Biochemist: The target is the NLP effector protein Pc576423 from Phytophthora capsici.

Target sequence: AVIDHDQVIPFAQPMPNTTLQSVAIQFKPQIYINNGCHPYPAVDADGNTSGGLKPTGSQSAGCKGSGYGSQIYGRAVEYEGVYAFMYSWYMPKDETLDGQGHRHDWENCVVWLDSLDRPSIVALSASYHSTYNYYYPPSSSYLDGNSAKIQYSTSWIVLDHSLSATSTAGEIQDLIMWDQLTDAARTALEDTDFGSANVPFKEDNFIAKLAKAYYV

Starting minibinder sequence: MLRFRNKADAEEFFRDIEPKLRKAYAYFKRKGLSFRDFVDAGIEEAQAMGMSAESFEAMLRKILQ

Predicted starting complex, target first:
């Protein structure tokens, strides 16, 4: 069912069972909210989904953080001889000017690793409308150890929020990987119409997004 | 920072964002802001995408004027 955005219960970060799940935790990025909503969970374990927010009031009205906690979503695959770790955040609205914007926002970054055995970051890709900001290689100022520093902020050109690399430290959230979701939650993310915002890691979108994010 | 691998990639991007550009400019006009103000607000971002200020302004004129 669709429920109020601030009633969605996040997944606690599970113990990893695979190498990809372990590495995903090791390289979990942080997000600095320059303006707009803080990240919220989009789906609970029973497959209830966030109704989001109509873009009214200030950019952060009604979305300064959930009392139940926040969420980061992950999905990883070997891609073109490197390893793509997509991390995604959901925000209940994308309001960039007062009264302008849309309900729901899905943003993602891809952390590109050279291997799973002693991995190093080769590149970062941060979502920017239908494309990405590319960092190949990222400046060391954009990294806190393995944790890439990502900023969520308004882009004037698209009148939309987007992601970029930043030197400003941000927040971390509990990670839930695509393969660790309940069947109900995964089905809900596959089937839910988030309007203008698309879930970047669902089956129909994931590889196409990686093709655009790929830094080569 | 955005990188366009070639002109075709850049053209595809701007074709895709054209509706959002029109919407943003309509908002600027409702607030009494000029076309020059709109160009100025986006120049830094455009240059990060590899466009000259002149090319960005010309593109905006084509889309919005």
């Amino acid at each position: 069912a669709v429920i109020d955005h601030d009633q969605v219960i996040p997944f606690a970060q599970p113990m990893p069972n695979t190498t990809l799940q372990s590495v995903a935790i090791q390289f979990k990025p942080q997000i600095y909210i320059n303006n707009g909503c803080h990240p919220y969970p989009a789906v609970d374990a029973d497959g209830n989904t966030s109704g989001g927010l109509k873009p009214t009031g200030s950019q952060s009205a009604g979305c300064k953080g959930s009392g139940y906690g926040s969420q980061i979503y992950g999905r990883a695959v070997e891609y073109e001889g490197v390893y793509a770790f997509m991390y995604s955040w959901y925000m209940p609205k994308d309001e960039t000017l007062d009264g302008q914007g849309h309900r729901h926002d899905w943003e993602n970054c891809v952390v590109w690793l050279d291997s799973l055995d002693r991995p190093s970051i080769v590149a970062l890709s941060a979502s920017y409308h239908s494309t990405y900001n590319y960092y190949y290689p990222p400046s060391s100022s954009y990294l806190d150890g393995n944790s890439a520093k990502i900023q969520y902020s308004t882009s004037w050109i698209v009148l939309d929020h987007s992601l970029s690399a930043t030197s400003t430290a941000g927040e971390i959230q509990d990670l839930i990987m695509w393969d660790q979701l309940t069947d109900a939650a995964r089905t809900a993310l596959e089937d839910t119409d988030f309007g203008s915002a698309n879930v970047p890691f669902k089956e129909d979108n994931f590889i196409a997004k990686l093709a655009k994010a790929y830094y080569v | 920072m955005l990188r366009f691998r070639n002109k075709a990639d850049a053209e595809e991007f701007f074709r895709d964002i054209e509706p959002k550009l029109r919407k943003a400019y309509a908002y600027f006009k409702r607030k009494g802001l000029s076309f020059r103000d709109f160009v100025d607000a986006g120049i830094e971002e455009a240059q990060a995408m590899g466009m000259s200020a002149e090319s960005f302004e010309a593109m905006l004129r084509k889309i919005l004027q």

Structural biologist: Every structure and binding effect we discuss is computed, not measured.

Biochemist: Following Glu45Arg in the binder, how does binding compare with the start?

Structural biologist: It is predicted to be comparable. The charge reverses in helix 2, but neither version has a reliable placement on the target, so Glu45 stays.

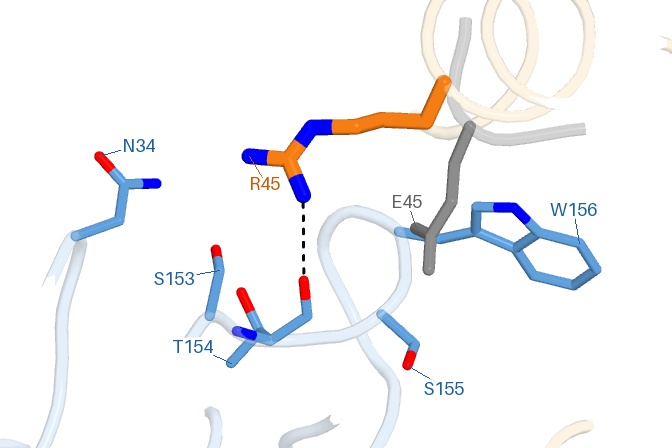
Glu45Arg near target Ser155 and Trp156, with the old binder overlaid on the new placement, the old side chain gray, the new orange and target residues blue. Dashes in these pictures mark polar contacts in a single prediction; the text follows the consensus of the predictions, so the two can differ.

Biochemist: Does Lys20His tend to improve or spoil binding?

Structural biologist: Neither, by prediction. A shorter, mostly neutral side chain in helix 1 leaves the placement unresolved, and it is dropped.

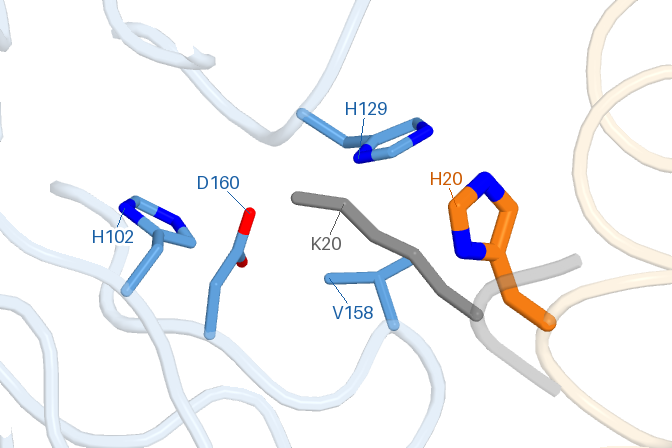
Lys20His with target His129, Val158 and Asp160.

Biochemist: Is Asp16Asn bad news?

Structural biologist: Neither good nor bad in the model. Removing this negative charge from helix 1 yields no dependable interface, so Asp16 remains.

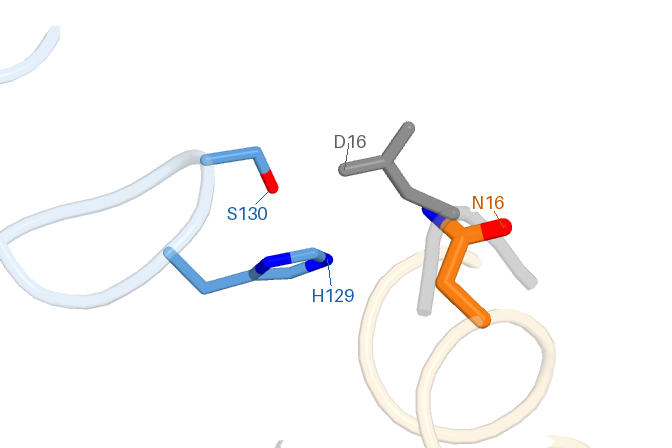
Asp16Asn with target His129 and Ser130.

Biochemist: Is the binder improved by Asp16Ser instead?

Structural biologist: It appears not; predicted binding is similar. A smaller polar group doesn't settle the placement either, and isn't kept.

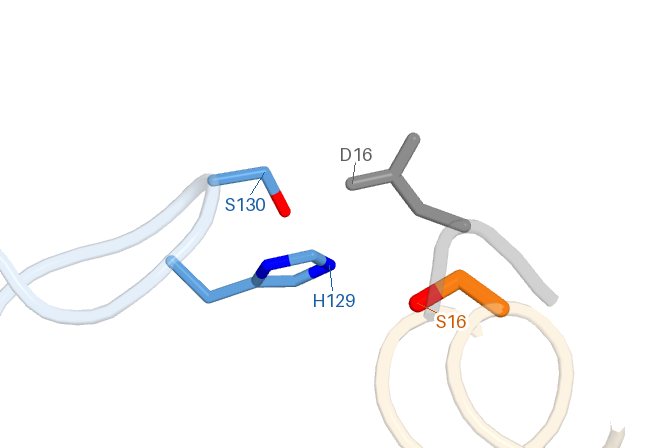
Asp16Ser with target His129 and Ser130.

Biochemist: Leu2Asn with Phe13Met: good idea or bad?

Structural biologist: Neither, really; computed binding holds steady. The opening loop becomes more polar and helix 1 loses a ring, with no trustworthy contacts to compare. Both are dropped.

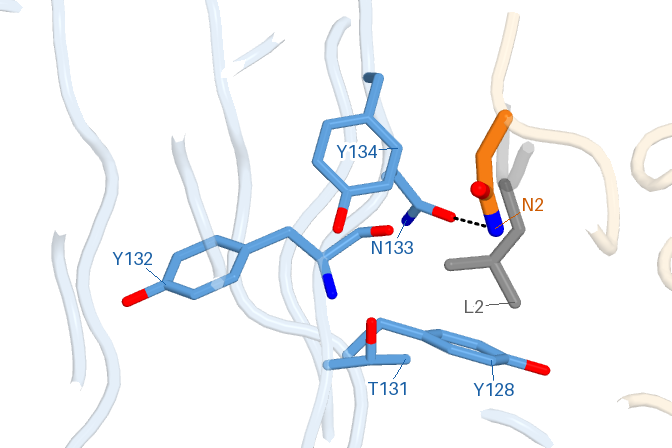
Leu2Asn with target Tyr128, Thr131 and Asn133.

Biochemist: What's Arg3Phe likely to do?

Structural biologist: Likely nothing. Trading a loop charge for a ring leaves the modelled complex uncertain, and the start remains the best design so far.

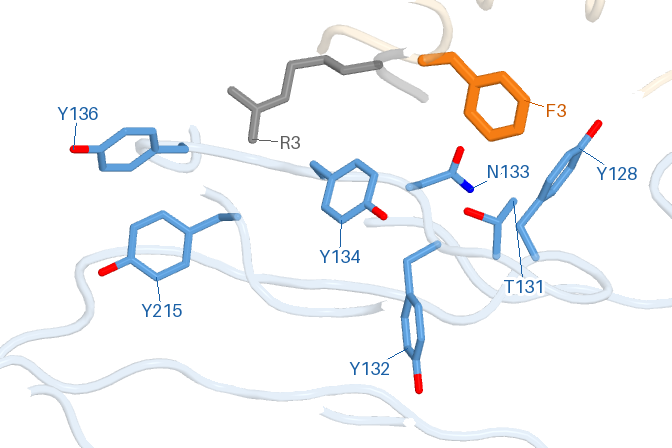
Arg3Phe with target Tyr134 and Tyr215.

Biochemist: Following Arg5Lys and Ile17Val, how does binding compare?

Structural biologist: It is predicted to be slightly better, and both carry forward. The binder now has a credible placement. Its loop Lys5 rests against target Lys212 and hydrogen-bonds to the backbone of target Tyr214 and Val216, while its Val17 meets target Val158. This round can't divide the credit.

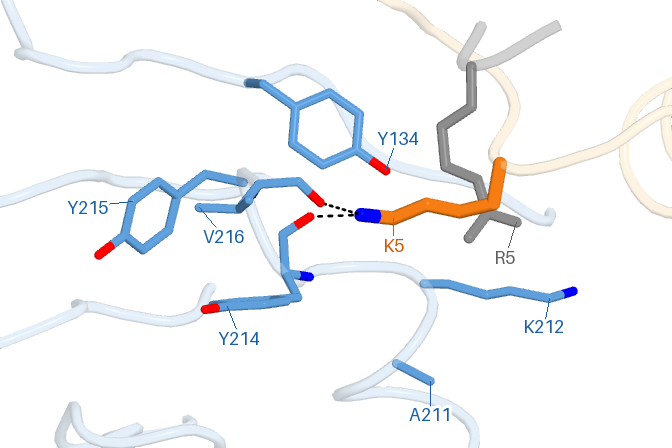
Arg5Lys near target Lys212, Tyr214 and Val216, with the old binder overlaid on the new placement.

Biochemist: Do Met1Arg and Ala24Val improve or spoil binding?

Structural biologist: They are predicted to spoil it, so the pair is set aside. Binder Met1 had a backbone hydrogen bond with target Tyr134, and binder Ala24 touched target Leu159. The placement now becomes uncertain, so the contacts don't reveal why.

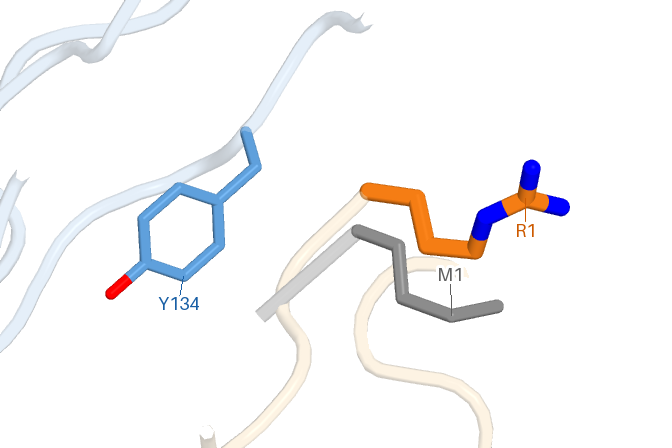
Met1Arg with target Tyr134.

Biochemist: Is combining Met1Arg, Lys23Leu, Ala24Val and Gly42Leu bad news?

Structural biologist: No, it's slightly good news for predicted binding, and all four are kept. Binder Arg1 preserves the backbone bond to target Tyr134. Leu23 lies against target Leu159, which lysine only grazed, and Val24 adds target Trp156. In helix 2, Leu42 covers target Trp156 and Ile157, where glycine offered almost nothing.

Since the other two mutations fared worse as a pair, Leu23, Leu42 or both seem to make the difference, perhaps by burying this hydrophobic patch.

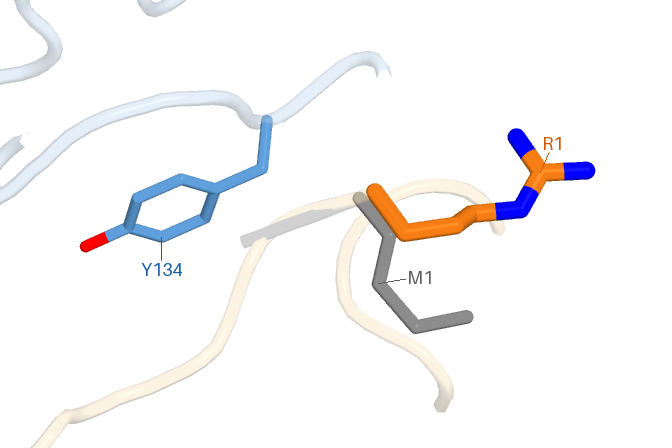
Met1Arg beside target Tyr134.

Biochemist: Is the binder improved by Phe13Leu, Val17Phe, Lys20Ile and Tyr27Gln?

Structural biologist: It appears not; predicted binding worsens greatly, and the set is discarded. Binder Phe13 had nestled among target Tyr128, His129, Thr131 and Val158. Val17 met target Ile157, Lys20 hydrogen-bonded to target His129 and Val158, and Tyr27 touched target Leu97. Reshaping this much of helix 1 leaves no reliable placement, and no single culprit is identifiable.

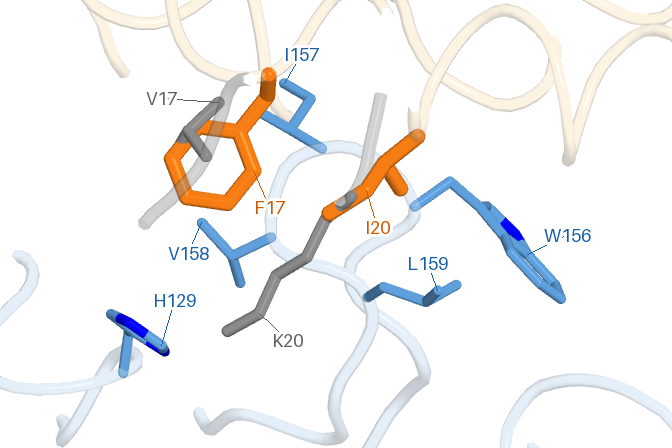
Lys20Ile and Val17Phe with target His129, Ile157, Val158 and Leu159.

Biochemist: Val17Ile: good idea or bad?

Structural biologist: Neither; computed binding holds steady, so Val17 stays. Valine sits against target Ile157, whereas isoleucine only brushes it and neighboring Val158. Tolerating this reversal hints that Lys5 drove the earlier paired gain, though the binder has since changed.

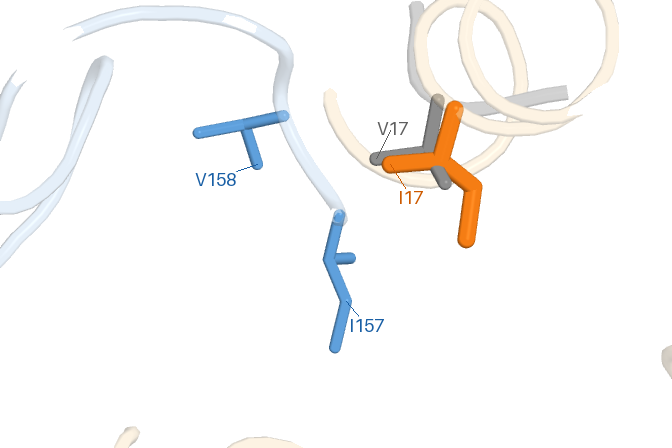
Val17Ile with target Ile157 and Val158.

Biochemist: What are Asp9Val and Lys20Phe likely to do?

Structural biologist: Likely nothing to predicted binding, and neither is kept. Binder position 9 loses a marginal contact with target Lys212. Phe20 still touches target Leu159 but cannot make lysine's hydrogen bonds. Those bonds may be dispensable, although the binder also shifts, complicating the comparison.

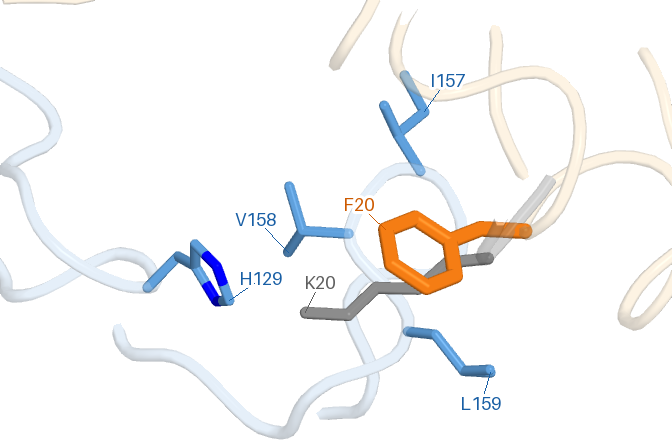
Lys20Phe with target His129, Val158 and Leu159.

Biochemist: Following Leu21Trp, how does the binder compare with the best design so far?

Structural biologist: It is predicted to bind far better, and Trp21 carries forward. In helix 1, leucine simply leaned on target Ile157. Tryptophan keeps that contact and hydrogen-bonds to the same residue's backbone, which its ring NH allows. Binder Tyr27 and Phe28 also gain contact with target Trp156. The added bond and broader aromatic packing plausibly explain the gain.

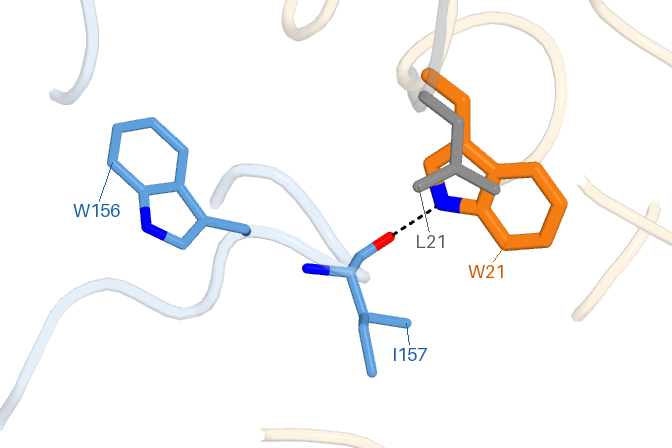
Leu21Trp with target Trp156 and Ile157.

Biochemist: Do Arg3Asn, Val17Met, Phe28Tyr and Ala46Tyr improve or spoil binding?

Structural biologist: They spoil it badly in the prediction, and none is kept. Binder Arg3 had engaged target Tyr134 and the Tyr215 backbone. Binder Val17 and Phe28 met target Val158 and Trp156, respectively, and Ala46 skimmed target Ile157. Lost loop contacts or crowding could be responsible, but the new complex is too uncertain to tell.

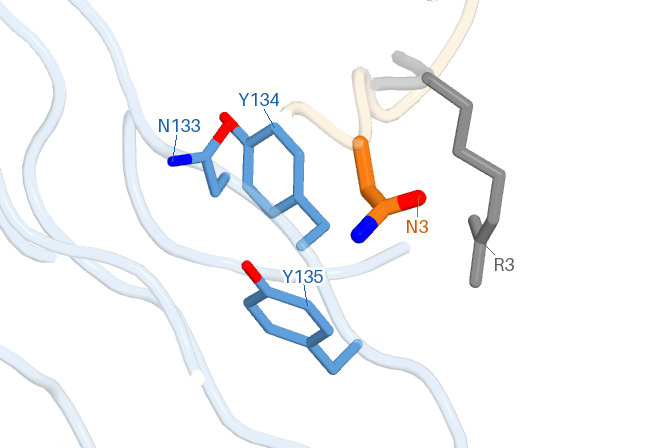
Arg3Asn near target Asn133, Tyr134 and Tyr135, with the old binder overlaid on the new placement.

Biochemist: Is Arg30His bad news?

Structural biologist: Yes, very bad news for predicted binding, so Arg30 stays. This helix 1 arginine forms a salt bridge with target Asp98, while the shorter, mostly neutral histidine finds no lasting partner. Several contacts with target Trp156 and Leu159 vanish too, suggesting that the bridge holds the helix over that patch. New salt bridges elsewhere don't compensate.

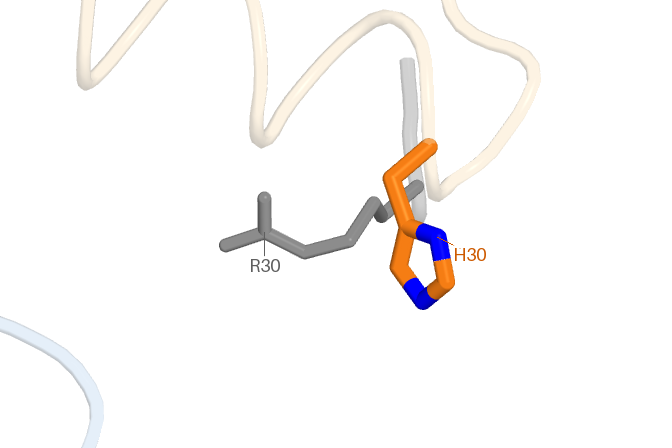
Arg30His, with the old binder overlaid on the new placement and no target residue near enough to draw.

Biochemist: Is the binder improved by Lys5Asn?

Structural biologist: It appears not; modelled binding worsens, and Lys5 remains. Asparagine only grazes target Ala211 and Lys212, losing the hydrogen bonds to the backbone of target Tyr214 and Val216. It is probably too short to replace lysine's charged tip.

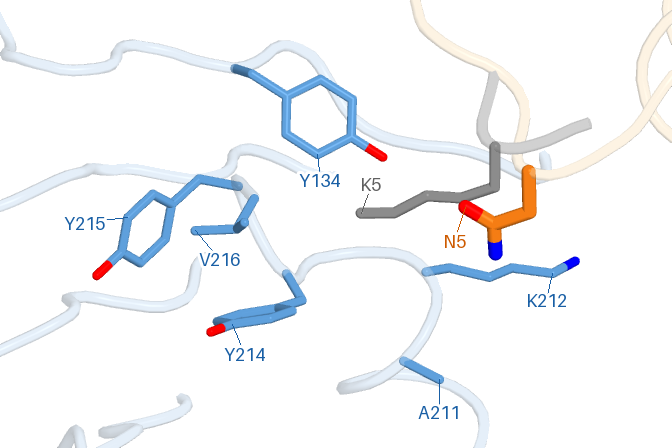
Lys5Asn with target Ala211, Lys212, Tyr214 and Val216.

Biochemist: Met49Phe: good idea or bad?

Structural biologist: Neither; expected affinity holds steady, and Met49 stays. The ring in helix 2 keeps methionine's contact with target Tyr128 and adds target Asn133, so an extra contact need not bring a benefit.

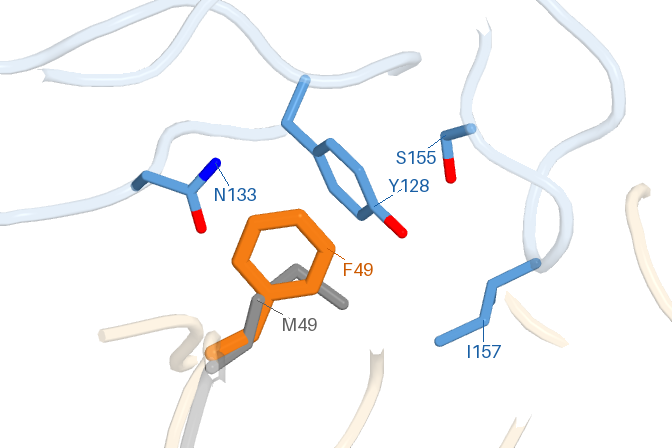
Met49Phe with target Tyr128 and Asn133.

Biochemist: What's Leu2Val likely to do?

Structural biologist: Likely diminish binding, the model says, so Leu2 stays. Valine still meets target Tyr128 and adds target Asn133, so local contacts don't explain the decline. Farther away, binder Tyr27 and Phe28 lose target Trp156, which may be the cost.

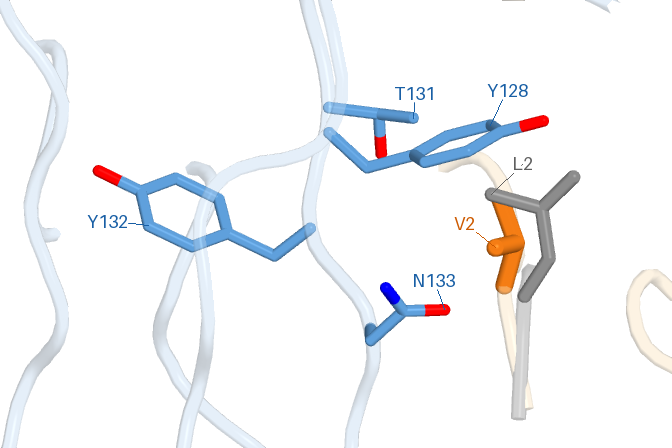
Leu2Val with target Tyr128 and Asn133.

Biochemist: Which design is best overall?

Structural biologist: The one carrying Met1Arg, Arg5Lys, Ile17Val, Leu21Trp, Lys23Leu, Ala24Val and Gly42Leu. It is predicted to bind far better than the start, with moderate confidence in its interface.

Final sequence: RLRFKNKADAEEFFRDVEPKWRLVYAYFKRKGLSFRDFVDALIEEAQAMGMSAESFEAMLRKILQ

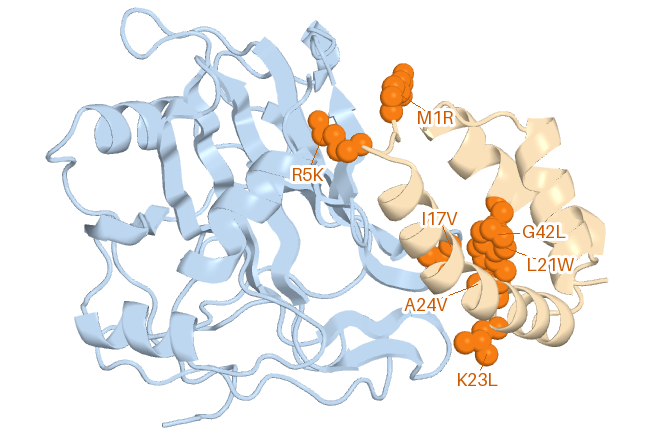
The final complex, with the target pale blue, the binder pale orange and side chains that differ from the start as orange spheres.

Biochemist: What does this target want from a binder?

Structural biologist: The predictions favor hydrophobic cover over the target stretch from Trp156 to Leu159. Binder Trp21 has the clearest support, combining a broad ring with a hydrogen bond to the target backbone. Around it sit aliphatic Val17, Leu23, Val24 and Leu42, and aromatic Phe13, Tyr27, Phe28 and Phe56, mostly untested individually. Binder Glu45 hydrogen-bonds to target Ser155 and the adjoining backbone; its only mutation came before any reliable interface, so it shouldn't be assumed expendable.

They also favor long, positive side chains on either side: binder Arg30 for target Asp98, and binder Lys5 for the target's C-terminal backbone. The binder's opening loop lies along target Tyr134 and does better with leucine than valine at position 2. There is some freedom at binder position 17, valine or isoleucine, and at 49, methionine or phenylalanine. The predictions argue against shortening binder residues 2, 5 or 30, and for caution with combined mutations that alter the interface's aromatic residues.